# A nanobody on the helical face of a DUF1048 protein

The target was a DUF1048 domain-containing protein from Paenibacillus, possibly just one domain of it: MTLRDIFEGKKKWRAHVARVKALPREYQTVYAEIQKYLFKAGPAEVTEGNDLLAGILDLFEEGAGMGKGVLEVTGRDVAAFCDDLIKESSL

The starting binder was a 126-residue nanobody, numbered here sequentially rather than by an antibody scheme: QVQLVESGGGLVQAGGSLRLSCAASGRSILFYAMGWFRQAQGKEREFVATIKRSGGSTYYTNSVKGRFTISRDDATNTVYLQMNSLKPEDTAIYYCAATFLNSNEILTEESQYDYWGQGTQVTVSS

Computed backbone of the complex, before any changes:
């Protein structure tokens, strides 16, 4: 592992965090709930969990850009939204 | 944004079968409920079938129940419409559509869908 690898990984992490913080506040709140939920109930493998979160972030940016509220994107039951995504991702 | 492209349309004799495909790109269909609509010449676009984001629950307009089957393959990012026992009345341009909306609703209204394909022509001759 080189210094370049360390900086590149840290740069990607900071970019992800910046994207989350650029979301409308209601989206940030639900994103934080999703992170907690996936930590407890989500896939055992860290990379699979990170892939789900990346996809959800993309989706939230799309919904926010269209002027939709966060619950229009997830549905009113956010845990059910997560369960659906976990179930489908396990092929 | 998700992009949708329909294929599999064509000319078929009454009583025949066709399978339409809707290839999605740009985003996984895992995040969407999916639907098929159709528009006959000179008519408004009408609901045909819808399938939820997960669980695979489906709903059909009455005129196609028992003849058409909607399905999704999230691994290949594709939605299908298997059309059996085709009738001349099924002649239309068929559109694939996608929406974020809550999977508990029955998504039969055109205005509920956010993303649309360009359509594929199905012609059923007598």
């Amino acid at each position: 592992m080189t210094l370049r690898d360390i900086f590149e990984g840290k740069k990607k992490w900071r970019a992800h965090v910046a994207r989350v913080k650029a979301l409308p506040r209601e989206y940030q709140t639900v994103y934080a709930e999703i992170q907690k939920y996936l930590f407890k109930a989500g896939p055992a493998e860290v990379t699979e969990g990170n892939d789900l979160l990346a996809g959800i972030l993309d989706l939230f940016e799309e919904g926010a850009g269209m002027g939709k509220g966060v619950l229009e994107v997830t549905g009113r039951d956010v845990a059910a939204f997560c369960d659906d995504l976990i179930k489908e991702s396990s092929l | 944004q998700v992009q949708l492209v329909e294929s599999g349309g064509g000319l078929v004799q009454a009583g025949g079968s066709l399978r339409l495909s809707c290839a999605a790109s740009g985003r996984s269909i895992l995040f969407y409920a999916m639907g098929w609509f159709r528009q006959a010449q000179g008519k408004e676009r009408e609901f045909v079938a819808t399938i939820k984001r997960s669980g695979g629950s489906t709903y059909y307009t009455n005129s196609v129940k028992g003849r058409f089957t909607i399905s999704r393959d999230d691994a290949t990012n594709t939605v299908y419409l298997q059309m059996n026992s085709l009738k001349p009345e099924d002649t239309a341009i068929y559109y694939c559509a996608a929406t974020f909306l809550n999977s508990n609703e029955i998504l039969t209204e055109e205005s509920q869908y956010d993303y649309w394909g360009q359509g594929t022509q199905v012609t059923v001759s007598s």

The site was mostly helical. Target residues L52, L59, M66, V73, F81 and L85 made a hydrophobic surface, with D58, E62 and K68 on one side and D84, K87 and E88 on the other. The nanobody's CDR1 lay across L59 and L85, CDR2 approached F81 and D84, and CDR3 covered the region from E62 to G75.

All the interfaces were computer models, and every effect on binding was predicted from them, not measured. A script chose the changes, which were always in the binder. Each mutant was built on and compared with the best design so far, which I call the reference.

## CDR3 and its CDR1 neighbours

The first mutant combined L30Y and F100L. L30 had rested against target L85 and E88, while F100 had covered target L59, E62, G63, M66, K68 and V73. With both changes, the binder was predicted to bind more tightly, and this became the reference. Y30 kept the old packing and added hydrogen bonds to the target backbone at D84 and L85. L100 touched only E62, M66 and K68, but beside it binder L101 reached K68, and binder N102 paired its backbone with target E72 and G75. The tyrosine hydroxyl may have helped, or a smaller residue 100 may have let CDR3 settle closer.

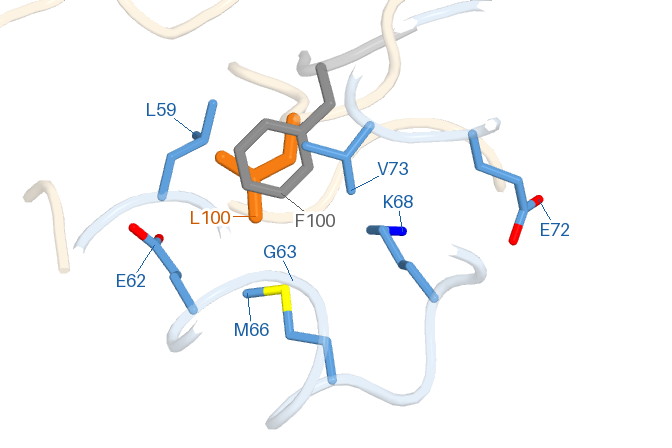
F100L near target L59, E62, M66 and K68, with the old side chain gray, the new one orange and target residues blue. Each close-up shows one of several predicted models, with close polar atoms joined by dashes; the description keeps to bonds found in a majority of the models.

Next came Y32K with D114Y. Y32 had hydrogen-bonded to target E62, and D114 had lain against target M66 and formed a salt bridge with K68. This variant was expected to leave the binder far less able to bind, and it was dropped. The model found no reliable placement for it. Removing polar anchors from two loops at once could explain that, though their shares could not be separated.

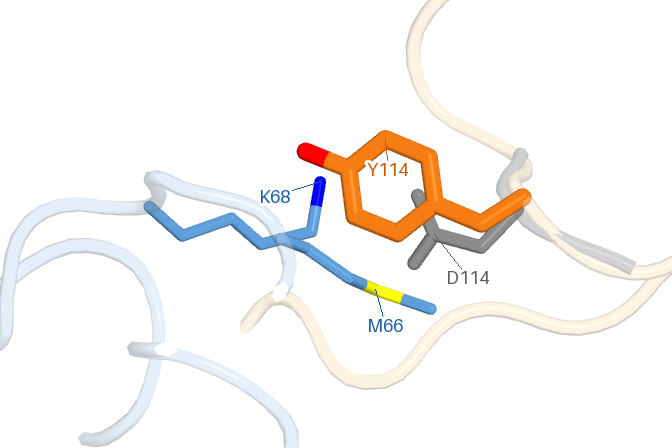
D114Y laid onto the reference pose, beside target M66 and K68.

D114K alone reversed the charge of the aspartate that met target M66 and K68. The prediction was a probable impairment, so D114 stayed. Again the binding geometry was uncertain, but a lysine facing K68 would presumably have turned attraction into repulsion.

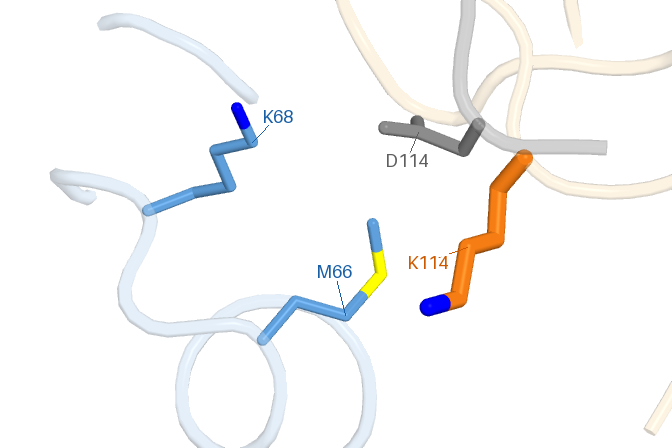
D114K beside target M66 and K68.

N102L replaced an asparagine that paired its backbone with target E72 and G75, touched T74 and hydrogen-bonded to the T74 backbone. With it, the binder appeared in the model to bind less tightly, and N102 was kept. The leucine reached target F81, and its backbone paired with V73 instead. That hydrophobic contact apparently did not repay the loss of the polar network along the target's main chain.

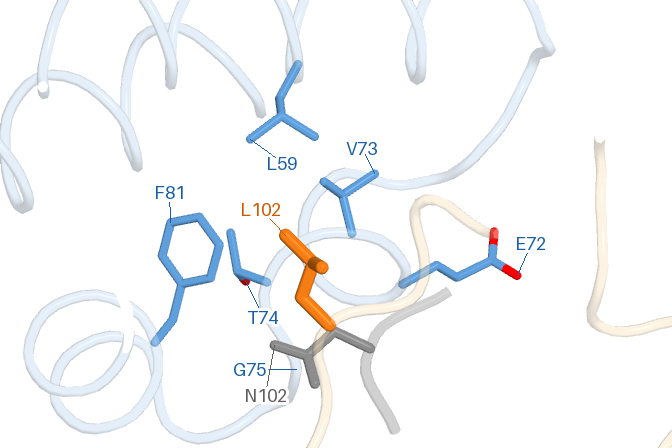
N102L among target E72, V73, T74, G75 and F81.

L100P and Y115F came together. L100 had touched target E62, M66 and K68, and Y115 had hydrogen-bonded to E62 and leaned on M66. The variant was predicted to leave the binder about as able to bind, and the reference stood. The pose shifted, putting P100 against L59 and F115 against E62 and M66. CDR3 lost contacts with target K68 and E72, while CDR1 gained some with L52, L59 and S89, so the gains and losses may have cancelled.

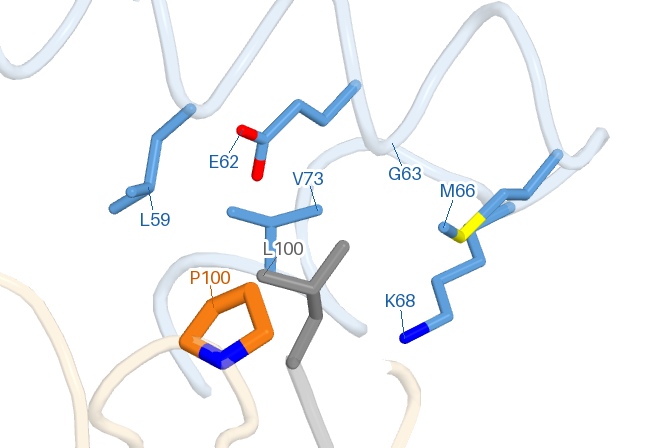
L100P near target L59, E62, M66 and K68.

The next mutant paired L100R with D114E, changing two residues that both touched target M66 and K68. The computed result was a probable severe impairment, and neither change was kept. No dependable pose emerged. Since glutamate preserved the charge at 114, the arginine was the more obvious suspect, though this pair could not establish that.

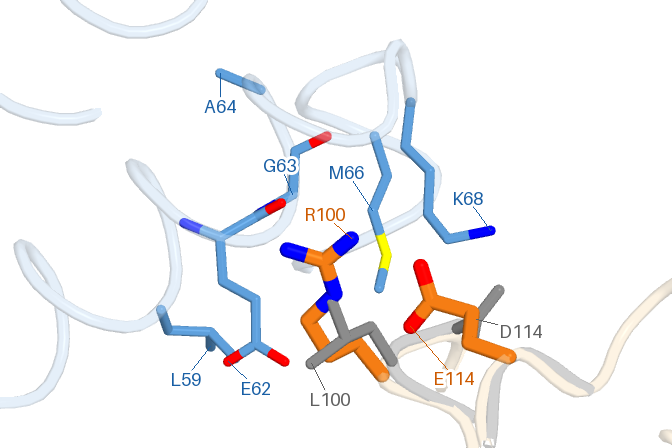
L100R and D114E laid onto the reference pose, near target E62, M66 and K68.

L100R was then made alone, at the leucine lying on target E62, M66 and K68. The binder was predicted to bind far less tightly, so L100 remained. Here too the model could not place the binder with confidence. Arginine was thus enough to do the damage, perhaps because a charge beside M66 and K68 cost more than nearby E62 could return. Every model with a defined pose had a nonpolar residue here.

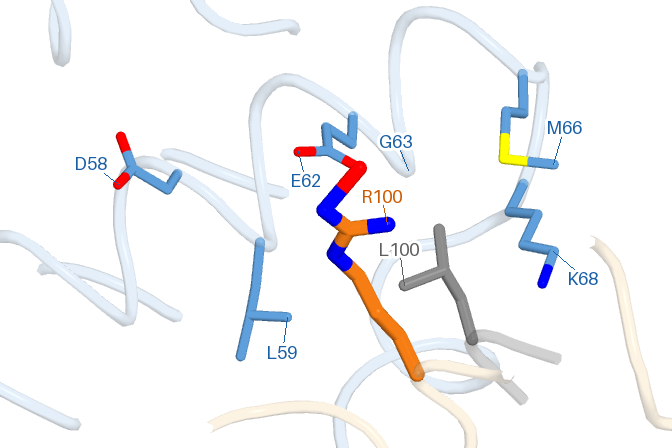
L100R near target L59, E62, M66 and K68.

## CDR1 and CDR2 across target L59 and L85

R27K was combined with G55R. R27 had touched target D58 and formed a salt bridge with E62, whereas the binder's G55 had no persistent contact. This variant was expected to leave the binder better able to bind, and it became the reference. K27 kept the bridge to E62, and R55 made a new one to target D84, despite lying near K87. Binder Y30, F31 and Y32 also picked up target S89, L52 and L59, respectively. The added salt bridge was a plausible cause, but neither change was tested alone.

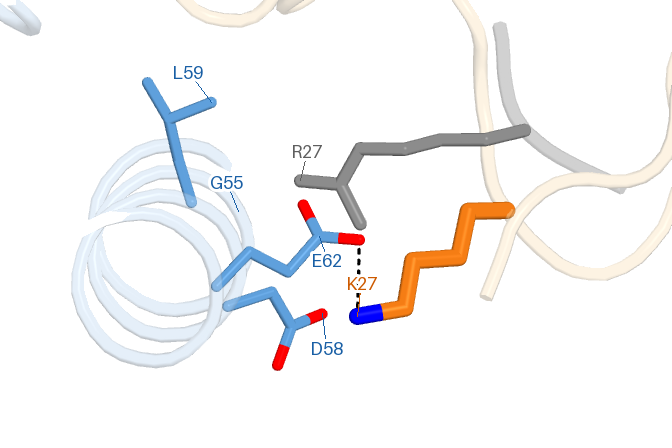
R27K near target D58, L59 and E62.

Y30K and F31L altered adjacent aromatics. Y30 had hydrogen-bonded to the target backbone at L85 and S89 and lain against L85 and E88. F31 had nestled among target L52, G55, L59 and L85. The prediction was a probable impairment, and both rings were retained. K30 found no lasting partner, L31 reached only L59 and L85, and binder Y32 lost its packing on L59 and E62. The rings had probably supplied a broad surface that these side chains could not match.

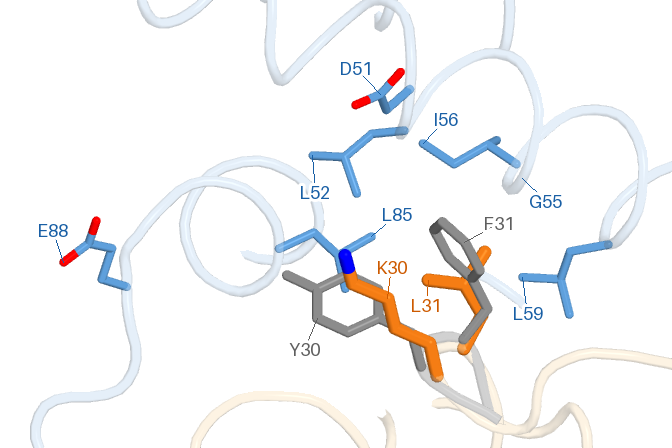
Y30K and F31L near target L52, L59, L85 and E88.

In CDR2, S54D came with R55L. S54 had only grazed target D84 and E88, while R55 had held the salt bridge to D84. With these changes, the binder was modelled as binding less tightly, and the mutant was set aside. D54 pressed against the like-charged D84, and L55 merely brushed E88. Adding a negative charge and removing a positive one probably both suited this acidic edge poorly.

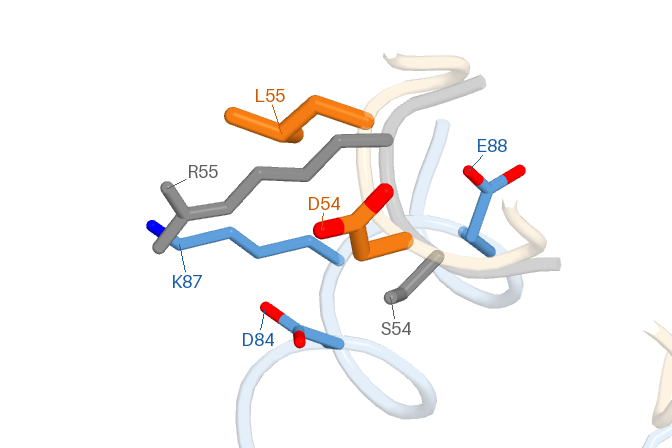
S54D and R55L facing target D84, K87 and E88.

F31I changed only the ring seated among target L52, G55, L59 and L85. It was predicted to leave the binder much less able to bind, so F31 stayed. The isoleucine touched just L59. Binder Y30 also lost its hydrogen bonds to the target backbone, and Y32 came off L59. Hydrophobicity alone was apparently insufficient: a short, branched side chain could neither span the patch nor keep its neighbours in place.

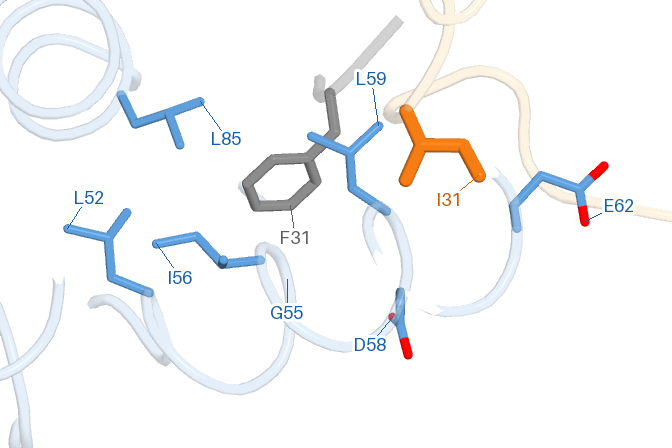
F31I among target L52, G55, L59 and L85.

R53Y and R55G replaced two CDR2 arginines, the first lying on target F81 and the second bridging to D84. The computed outcome was a probable impairment, and the reference was unchanged. Y53 touched both F81 and L85, and the glycine's backbone hydrogen-bonded to E88. However, the salt bridge was gone and CDR1 lost packing on target L52, L59 and E62, which may have outweighed the tyrosine's extra contact.

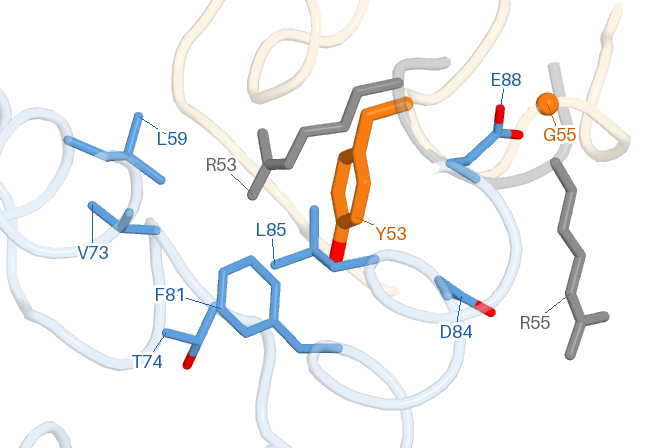
R53Y and R55G near target F81, D84, L85 and E88.

F31R was paired with N102L. F31 had covered the patch around target L59 and L85, and N102 had hydrogen-bonded along the target backbone at E72, T74 and G75. The binder was predicted to bind far less tightly, and both changes were discarded. R31 traded the hydrophobic patch for a salt bridge to E62, L102 touched F81, and binder Y30 lost its hold on L85 and E88. N102L had already been unfavorable alone, and losing the ring probably compounded it.

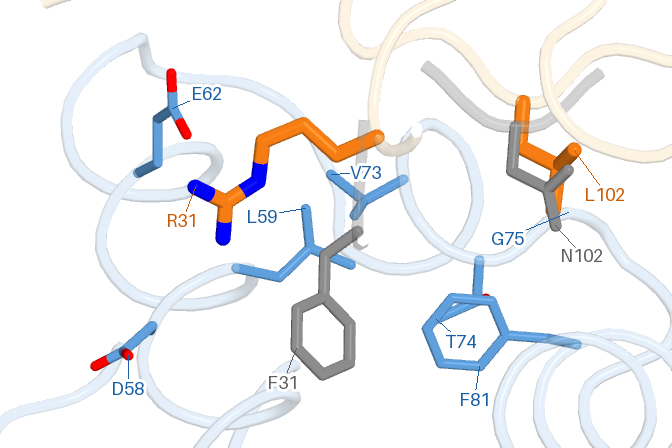
F31R and N102L near target L59, E62, T74 and F81.

Y32W and R53S followed. Y32 had lain on target L59 and E62 and hydrogen-bonded to E62, while R53 had rested on F81. The variant was expected to leave the binder far less able to bind, and it was dropped. W32 preserved the packing but not the hydrogen bond, and S53 was too short for F81, only skimming L85. Either loss could have mattered, and a new contact between binder F31 and target I56 evidently did not compensate.

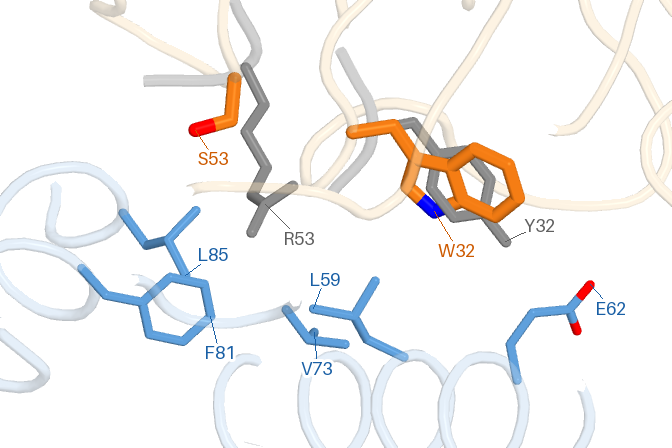
Y32W and R53S near target L59, E62, F81 and L85.

F31V with S54E changed the ring between target L52, L59 and L85, along with the serine lightly touching D84 and E88. The prediction was a probable severe impairment, and neither was adopted. V31 scarcely reached L59, and E54 sat against the acidic D84. This looked like a repeat of two earlier problems, an underfilled hydrophobic patch and like charges in contact.

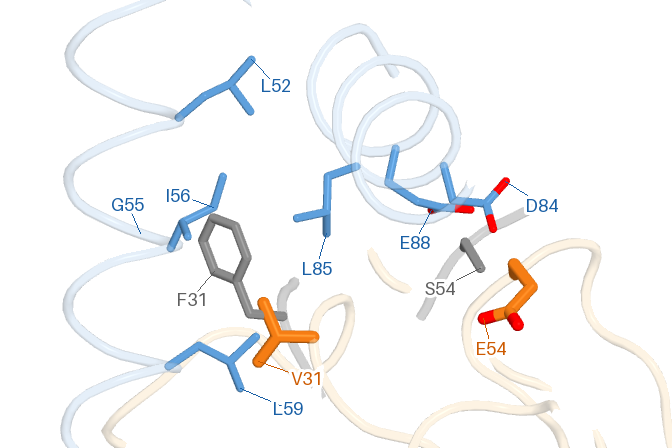
F31V and S54E near target L59, D84, L85 and E88.

F31Y added a hydroxyl to the ring contacting target L52, G55, L59 and L85. With it, the binder appeared in the model to bind about as tightly, and the reference kept F31. The tyrosine retained all those partners except L52. Set beside the isoleucine result, this suggested that the aromatic ring was what counted, with the hydroxyl tolerated but unrewarded.

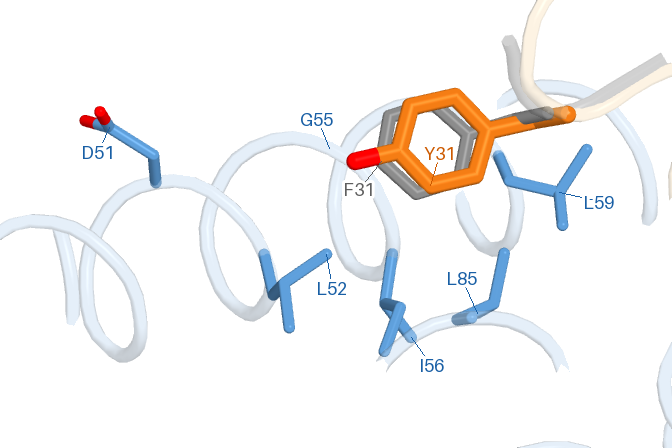
F31Y among target L52, G55, L59 and L85.

## Around the target's D84 to E88 edge

S54G removed the side chain that had been grazing target D84 and E88. This variant was predicted to leave the binder far better able to bind, and it became the reference. The glycine itself made only slight contact with D84 and L85, but its neighbours rearranged. Binder R53 reached L85, and R55 paired its backbone with D84 while its salt bridge moved to E88. Y30 exchanged E88 and S89 for K87, and F31 lost L59. Glycine's small size and backbone freedom probably let CDR2 fit more closely against the helix.

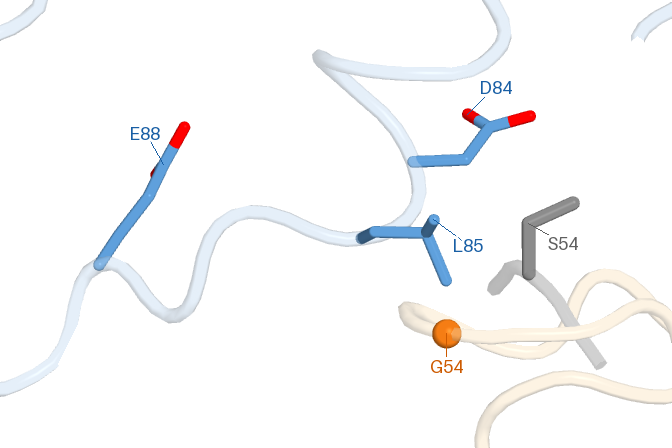
S54G near target D84, L85 and E88.

K27R and Y30R came together. K27 by then made only glancing contact with target D58 and E62, while Y30 lay on L85 and K87 and hydrogen-bonded to the L85 backbone. The computed result was a probable impairment, so the reference stood. R27 formed a salt bridge with E62, and R30 formed one with E88 while keeping the L85 hydrogen bond. But the tyrosine's packing was lost, as were the contacts of binder R53 with L85 and of the R55 backbone with D84. Binder D74 also came near the like-charged E88. The new bridges seemed worth less than the fit they displaced.

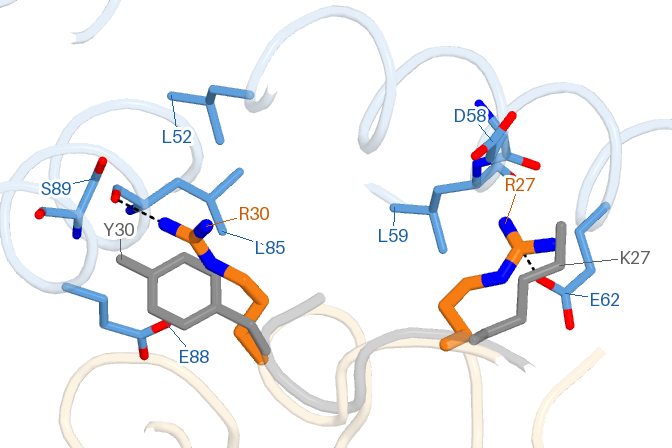
K27R and Y30R near target D58, E62, L85 and E88.

Y30R was also combined with R55G. Y30 had sat on target L85 and K87, and R55 had bonded to the D84 backbone and the E88 side chain. The binder was predicted to bind less tightly, and the changes were not kept. R30 retained the hydrogen bond to L85 and touched S89, but the glycine found no stable partner. Again binder R53 left L85 and D74 approached E88. Weaker anchoring on this edge was the likely reason, though the pairing left each change's share unknown.

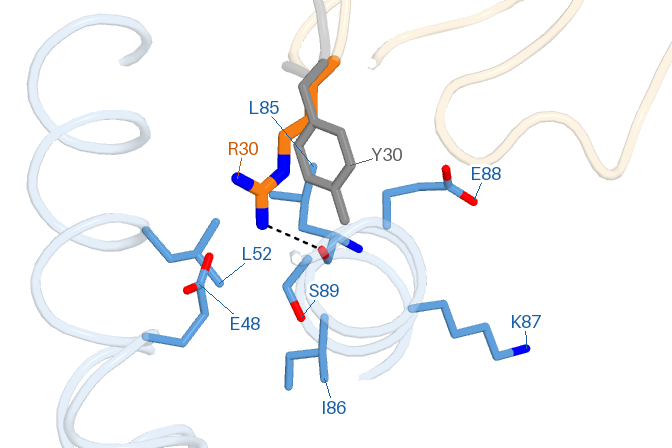
Y30R near target L85, K87, E88 and S89.

## The whole interface

The best design was the S54G mutant, which carried R27K, L30Y, S54G, G55R and F100L relative to the start: QVQLVESGGGLVQAGGSLRLSCAASGKSIYFYAMGWFRQAQGKEREFVATIKRGRGSTYYTNSVKGRFTISRDDATNTVYLQMNSLKPEDTAIYYCAATLLNSNEILTEESQYDYWGQGTQVTVSS

It was predicted to bind far better than the starting nanobody, and its interface was modelled with confidence.

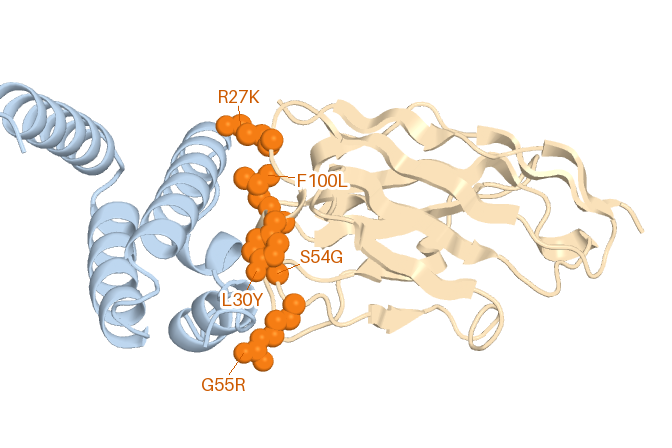
The final complex, with the target pale blue, the binder pale orange and the side chains that differ from the start as orange spheres.

## What this target wants

In CDR1, the predictions favored a run of aromatics. Binder position 31 needed a ring, phenylalanine or tyrosine, on the hydrophobic patch around target L85. Y30 and Y32 combined packing with hydrogen bonds to the L85 backbone and to E62, although changes there were only tested in pairs.

In CDR2, they favored glycine at 54, the clearest gain from a single change. It was flanked by R53, lying on target F81 and L85, and R55, engaging D84 and E88.

In CDR3, they favored a nonpolar residue at 100 against target M66, asparagine at 102 along the target backbone, and aspartate at 114 opposite K68. Binder L101 and Y115 completed that surface, though neither was varied alone.

The predictions argued against small branched residues at 31, arginine at 100, leucine at 102 and lysine at 114, and less directly against acids at 54. Despite the target's many acidic residues, they did not favor mutants that gave up aromatic packing for another salt bridge.